Scientist: The target is a bacterial Cupin type-2 domain-containing protein: MSYFKSANERGSMELVPGARTRTFWGDNMLLSLVEIDANSEVPKHTHPHEQGGIVIEGEMEMGIAGEVRVLKPGDMYIIPGDVEHYAKCGAIPAKALDIFSPVRTEFQY

The starting nanobody, numbered sequentially rather than by an antibody scheme, is: QLQLVESGGGLVQAGGSMRLSCAASGSSINFFMGWHRQAPGKQRELVAAIFILGVYYDDSVKGRFTISRDNTKNTVYLQMNSLKVEDTAVYYCARKNLGGKGDYYWGQGTQVTVSS

Predicted starting complex, target first:
């Protein structure tokens, strides 16, 4: 077992057109390094897993339970389980670290 | 060739429950799968969807309908509870290809009729 994973260790997994992730997980949490292309959207959805995150690069509009913010590097968010949310990028693409608990098995590859 | 076959529709009293199934055949794998419905004189509308990011529900069905998937049976389900007369429609299973501009693949539809 390795405690570390480099971002370039393997290819990404496509989430939707214009967005992809690279993931690394333990027993109780999954790290998901997400990239969203310019002019692309992660559409509105829910999942049971609690999601926290932080913007690393760029900027993105995020809606959570109807509240909308434009997030910049360093901005953080918490999305409780089963709360509806989306993210979209205008001209500037974004990179964010998302953290899920419990582990999202569909993001393990 | 991908085929989608819906089943489980029929007549039910208001307040009742019904489960729709959509069996997929062919070499397709997990993508955006959804249930749409079309009431008489209305446009076809997306009711619920399941995809890698999670699930989506139209506001009119939140808390009453649940979409799920069994990958071992290549089947998508729509559990419909607390049915209302307004839920009466033909329900279509659909799949959208990844790639952003792909067309929907549609089933033939199954009638759901909710009587008062």
């Amino acid at each position: 077992m390795s405690y570390f994973k480099s971002a370039n260790e393997r290819g990404s997994m496509e989430l939707v057109p214009g967005a992809r992730t690279r993931t690394f997980w333990g027993d109780n949490m999954l790290l998901s390094l997400v990239e969203i292309d310019a002019n692309s959207e992660v559409p509105k959805h829910t999942h049971p897993h609690e999601q926290g995150g932080i913007v690393i690069e760029g900027e993105m509009e995020m809606g959570i339970a109807g509240e909308v913010r434009v997030l910049k590097p360093g901005d953080m968010y918490i999305i409780p389980g089963d709360v509806e949310h989306y993210a979209k990028c205008g001209a500037i693409p974004a990179k964010a670290l998302d953290i899920f608990s419990p582990v999202r098995t569909e993001f393990q590859y | 060739q991908l085929q989608l076959v819906e089943s489980g529709g029929g007549l039910v009293q208001a307040g009742g429950s019904m489960r729709l199934s959509c069996a997929a055949s062919g070499s397709s794998i997990n993508f955006f799968m959804g249930w749409h419905r079309q009431a008489p004189g209305k446009q076809r509308e997306l009711v619920a969807a399941i995809f890698i990011l999670g699930v989506y529900y139209d506001d009119s069905v939140k808390g009453r309908f649940t979409i799920s998937r069994d990958n071992t049976k290549n089947t998508v389900y729509l559990q419909m509870n607390s049915l209302k007369v307004e839920d009466t429609a033909v329900y279509y299973c659909a799949r959208k290809n990844l790639g952003g501009k792909g067309d929907y693949y549609w089933g033939q539809g199954t009638q759901v009729t909710v009587s008062s």

Colleague: All the structures and binding outcomes here are computed predictions, not measurements.

Scientist: The first round puts glutamate in place of Gly54, in the binder's CDR2. What happens?

Colleague: The glycine only grazes the target's His45, Thr46 and Arg104. The replacement is predicted to diminish binding, and no reliable bound arrangement emerges. There may be too little room for glutamate, even with an oppositely charged arginine nearby.

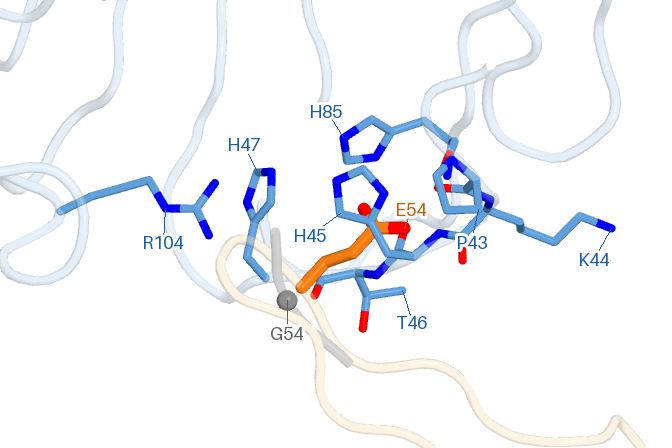
Glutamate (orange) in place of binder Gly54 (gray), overlaid on the earlier pose, with target residues including His45, Thr46 and Arg104 in blue. In every panel, a dashed line is a polar contact in that particular model; a bond that most other predictions lack is treated as absent in the text.

Scientist: What about threonine in place of Val55, next door?

Colleague: Val55 rests against the target's Thr46, and their backbones share a hydrogen bond. Predicted binding diminishes, and the binder's placement becomes uncertain. Threonine has nearly valine's shape but trades a methyl for a hydroxyl, so this spot probably prefers a nonpolar group.

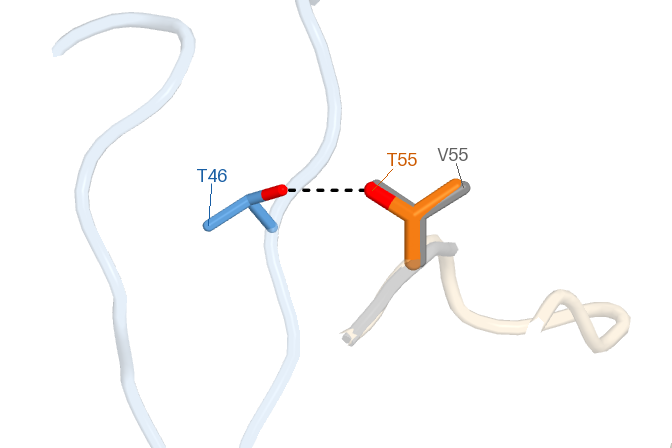
Threonine in place of binder Val55, beside target Thr46.

Scientist: And phenylalanine in place of Gly99, in CDR3?

Colleague: Gly99 brushes the target's Pro17. This replacement is expected to diminish binding. With no dependable model of the complex, I can only suggest that the large ring is hard to accommodate.

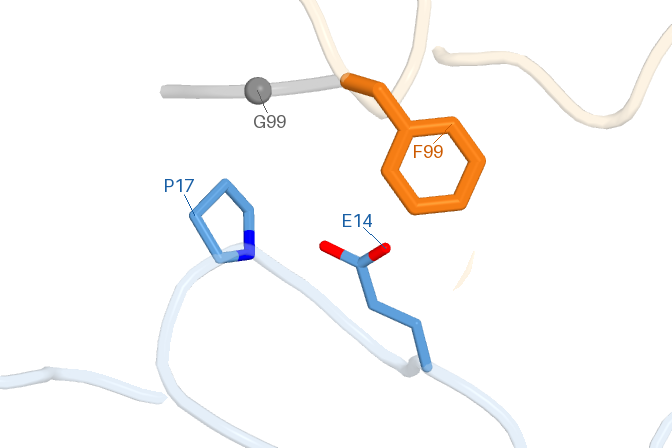
Phenylalanine in place of binder Gly99, overlaid on the earlier pose near target Glu14 and Pro17.

Scientist: How does valine in place of Gly99 compare?

Colleague: Starting from that same light touch on the target's Pro17, predicted binding is essentially unchanged, so glycine stays. Valine makes no lasting contact with the target. The position apparently tolerates a modest side chain without gaining from it.

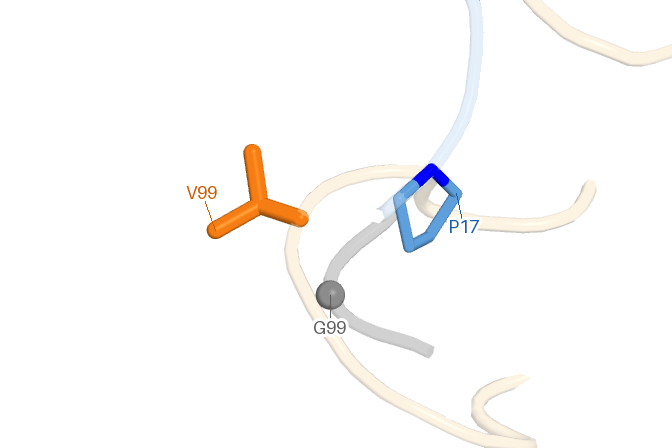
Valine in place of binder Gly99, with target Pro17.

Scientist: Back in CDR2, what does lysine in place of Tyr56 do?

Colleague: The tyrosine makes glancing contact with the target's Lys44 and Glu84. Lysine is predicted to diminish binding and leaves no trustworthy pose. Repulsion from Lys44 could contribute, as could losing the aromatic ring.

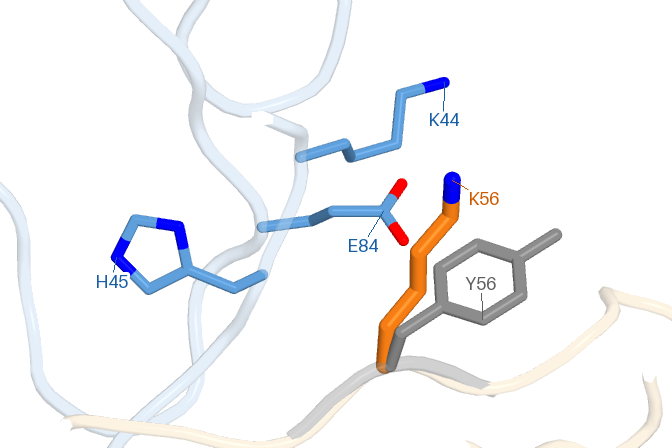
Lysine in place of binder Tyr56, overlaid on the earlier pose with target Lys44, His45 and Glu84.

Scientist: The next round has histidine in place of Val55. How does it fare?

Colleague: Valine, again, lies against the target's Thr46 and bonds to its backbone. Histidine diminishes predicted binding, and its contacts cannot be assigned reliably. Together with the threonine result, this suggests that a compact, nonpolar side chain best supports the backbone pairing.

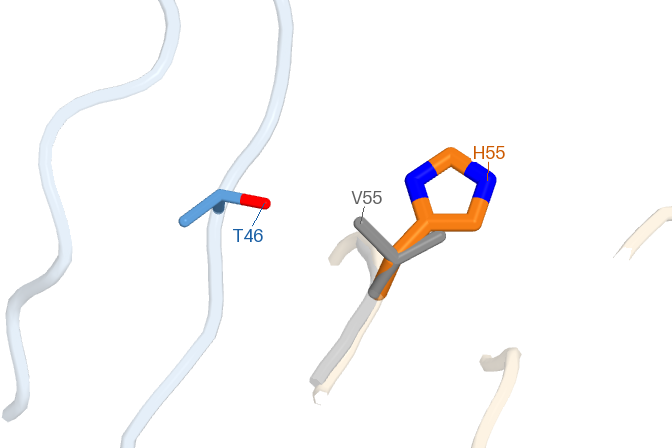
Histidine in place of binder Val55, next to target Thr46.

Scientist: What about valine in place of Leu53, also in CDR2?

Colleague: Leu53 nestles among the target's Leu15, Val16, Val42 and His45, while its backbone hydrogen-bonds to His45 and Arg104. Valine is predicted to boost binding, and this variant displaces the starting design as the incumbent. It keeps those contacts except the one with Val16. A shorter hydrophobic side chain may sit more comfortably in this largely nonpolar pocket.

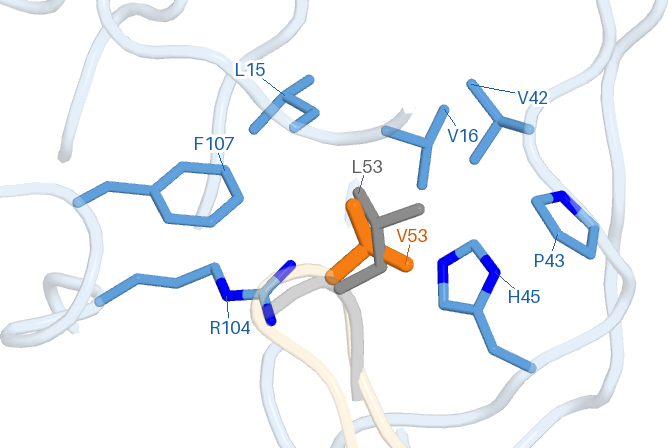
Valine in place of binder Leu53, among target Leu15, Val16, Val42, His45 and Arg104.

Scientist: On that incumbent, what follows from aspartate in place of Tyr104, in the binder's CDR3?

Colleague: That tyrosine has no persistent contact with the target. The replacement boosts predicted binding and is carried forward. Aspartate makes no persistent contact either, so the contacts don't explain the gain.

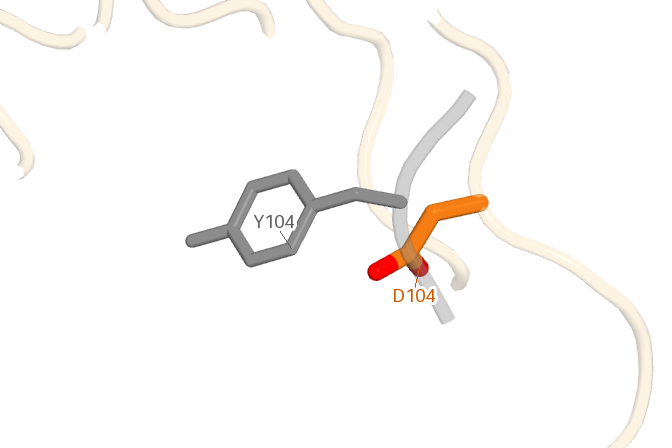
Aspartate in place of binder Tyr104, with no target residue near enough to draw.

Scientist: And isoleucine in place of Ser28, in CDR1?

Colleague: Ser28 does not consistently touch the target. A boost in binding is predicted, so isoleucine joins the incumbent. It too stays off the interface. An effect on the loop's shape is conceivable, but that is speculation.

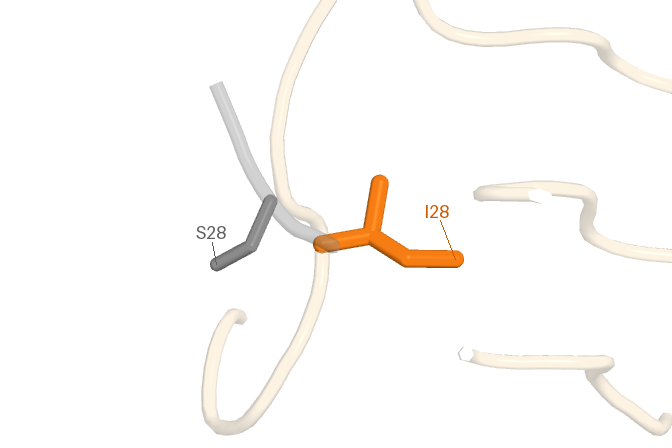
Isoleucine in place of binder Ser28, with no target residue within drawing range.

Scientist: What happens with serine in place of Gly54?

Colleague: This CDR2 glycine still skims the target's His45, Thr46 and Arg104. Serine is predicted to diminish binding sharply, and no convincing complex emerges. Since both a small side chain and the longer glutamate do harm, I infer that the loop needs either glycine's tiny size or the backbone angles it allows.

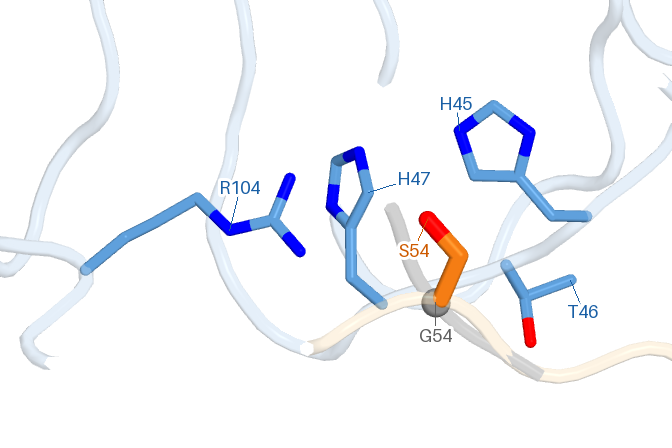
Serine in place of binder Gly54, overlaid on the earlier pose with target His45, Thr46, His47 and Arg104.

Scientist: How about tyrosine in place of Phe32, in CDR1?

Colleague: Phe32 has no regular partner on the target. Tyrosine is expected to boost binding and becomes part of the incumbent. It lightly touches the target's Pro43. Meanwhile, backbone hydrogen bonds from binder Ile52 to target Arg104 and from binder Val53 to target His45 disappear, as does the packing of binder Val55 against target Thr46. The added hydroxyl may suit the edge of the interface, but these contacts hardly account for the improvement.

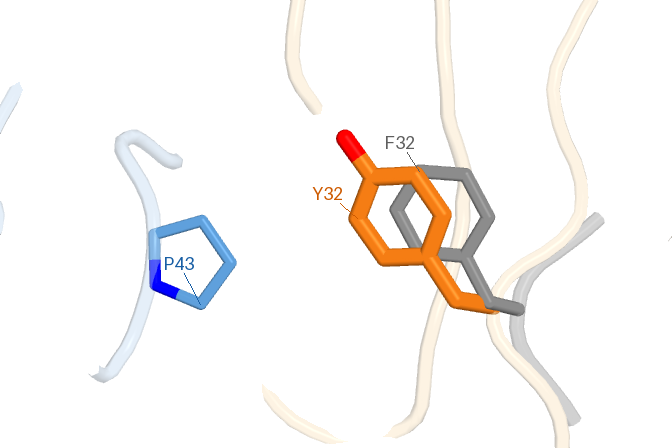
Tyrosine in place of binder Phe32, with target Pro43.

Scientist: What does phenylalanine in place of Leu98 do in CDR3?

Colleague: Leu98 leans on the target's Val16. Predicted binding stays about level, so the incumbent keeps leucine. Phenylalanine lies against the target's Glu41 and Pro43, with a hydrogen bond between its backbone and that of Glu41. Binder Asn30 now touches and hydrogen-bonds to target Glu14, and binder Phe31 meets target Pro17. However, binder Ile52 leaves target Phe107, and the salt bridge from the binder's framework Lys62 to target Glu84 breaks. The gains and losses seem to cancel.

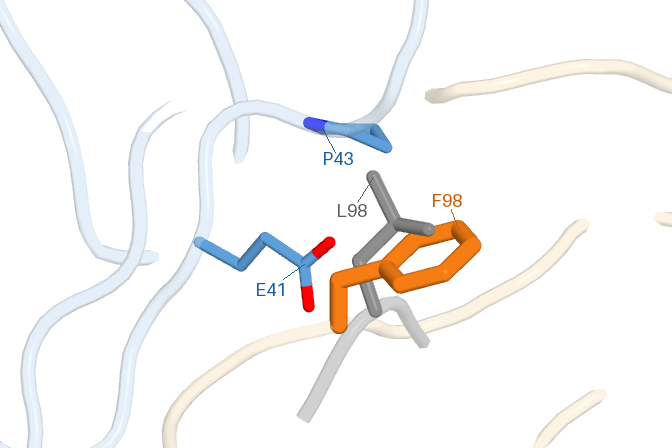
Phenylalanine in place of binder Leu98, with the old binder overlaid on the new pose near target Glu41 and Pro43.

Scientist: And glutamine in place of Tyr56?

Colleague: In the incumbent, this CDR2 tyrosine rests against the target's Lys44. The replacement is predicted to diminish binding. Glutamine hydrogen-bonds to the backbone of Lys44, and the contacts lost when the binder acquired Tyr32 return. As lysine also does worse here, the aromatic ring may be worth more than added hydrogen bonds, which must compete with water.

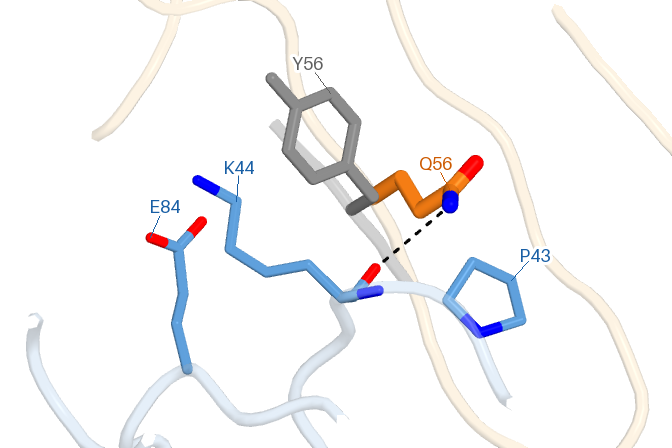
Glutamine in place of binder Tyr56, with target Pro43, Lys44 and Glu84.

Scientist: What comes of isoleucine in place of Val53?

Colleague: Val53 contacts the target's Leu15, Val42 and His45, with a backbone hydrogen bond to Arg104. Computed binding diminishes greatly. Isoleucine retains the bond and the contacts with Leu15 and His45, but loses Val42. Although it adds just one carbon, that may be enough to stop it seating properly in a tight pocket.

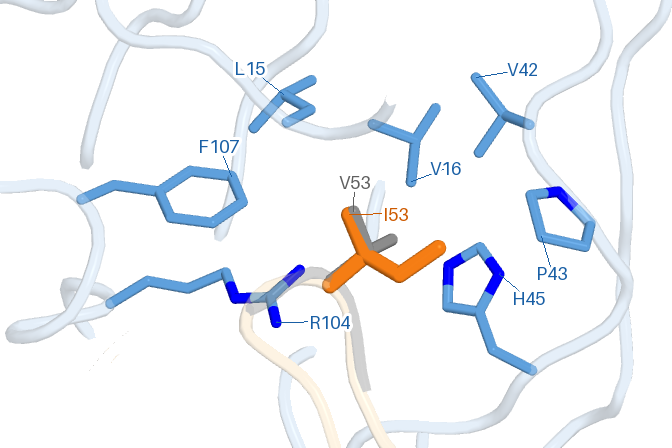
Isoleucine in place of binder Val53, among target Leu15, Val42, His45 and Arg104.

Scientist: What about proline in place of Ile52, its CDR2 neighbour?

Colleague: Ile52 spans the target's Leu15, on a strand, and Glu106 and Phe107, in a helix. Proline is expected to diminish binding. It touches only Leu15. Its short ring probably cannot reach the helix, and it may also constrain the loop.

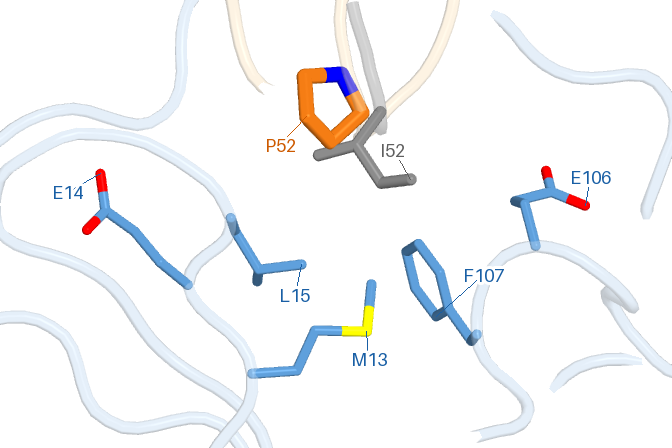
Proline in place of binder Ile52, with target Leu15, Glu106 and Phe107.

Scientist: And histidine in place of Ile52?

Colleague: Compared with isoleucine lying across the target's Leu15, Glu106 and Phe107, histidine is predicted to diminish binding severely. It contacts the target's Met13 and Leu15 and hydrogen-bonds to the backbone of Glu14, but lets go of the helix. Proline loses those helix contacts too, which suggests that a hydrophobic bridge between strand and helix matters.

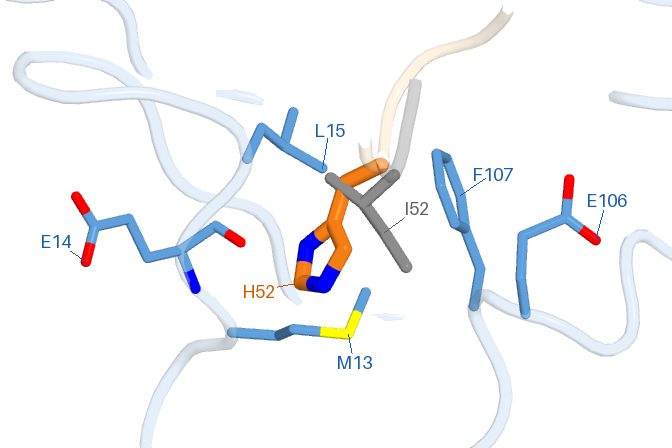
Histidine in place of binder Ile52, with target Met13, Glu14, Leu15, Glu106 and Phe107.

Scientist: How does the round with phenylalanine in place of Val53 go?

Colleague: Valine sits against the target's Leu15, Val42 and His45, its backbone bonded to Arg104. Phenylalanine diminishes predicted binding by a wide margin. It keeps those contacts and adds the target's Val16, Pro43 and Phe107. But binder Phe51 loses target Val16, binder Ile52 loses target Glu106 and Phe107, and binder Asp59 comes close to the similarly negative Glu84 of the target. The ring seems to make room at its neighbours' expense, consistent with valine also outranking leucine and isoleucine.

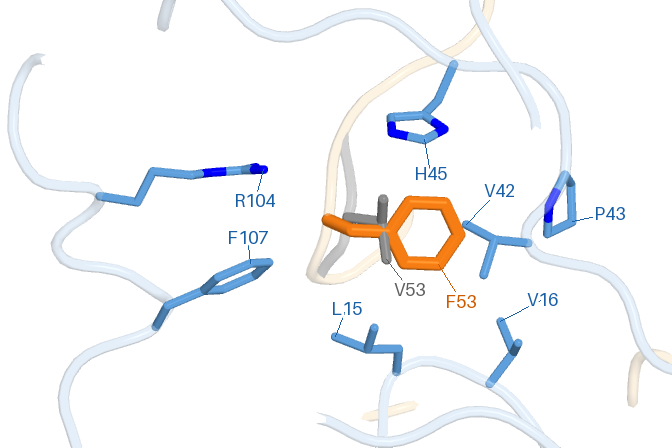
Phenylalanine in place of binder Val53, among target Leu15, Val16, Val42, Pro43, His45 and Phe107.

Scientist: Which design ranks highest overall?

Colleague: The incumbent carrying Ile28, Tyr32, Val53 and Asp104. Together these replacements are predicted to boost binding greatly over the start, and the interface is modelled with confidence. Its sequence is: QLQLVESGGGLVQAGGSMRLSCAASGSIINFYMGWHRQAPGKQRELVAAIFIVGVYYDDSVKGRFTISRDNTKNTVYLQMNSLKVEDTAVYYCARKNLGGKGDDYWGQGTQVTVSS

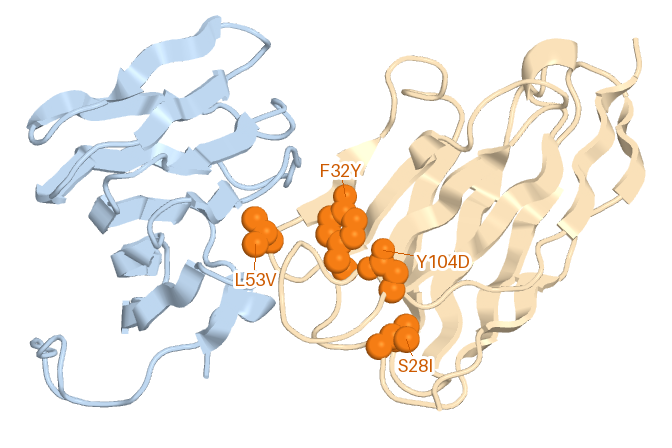
The whole final complex, with the target pale blue, the binder pale orange and the side chains that differ from the start as orange spheres.

Scientist: So what does this target want from a binder?

Colleague: The predictions favor an interface carried by a closely fitted, hydrophobic CDR2. The binder's aromatic Phe51 covers target Val16, Pro43 and His45, while its aliphatic Ile52 links target Leu15 to Glu106 and Phe107. Position 53 does best with a small, branched valine against target Leu15, Val42 and His45, its backbone bonded to Arg104. The loop continues with glycine at 54, a compact nonpolar valine at 55 pairing backbones with target Thr46, and an aromatic tyrosine at 56 against target Lys44.

Outside that loop, binder Lys62 offers a positive charge to target Glu84, and binder Leu98 a nonpolar surface to target Val16. The binder's Ile28, Tyr32 and Asp104 are favored too, for reasons the contacts leave open.

The predictions argue against anything larger than valine at 53, a side chain at 54, proline or histidine at 52, polar replacements at 55, losing the ring at 56, or adding a bulky one at 99. Extra contacts appear to be no bargain when they cost Ile52 its hold on the target's helix.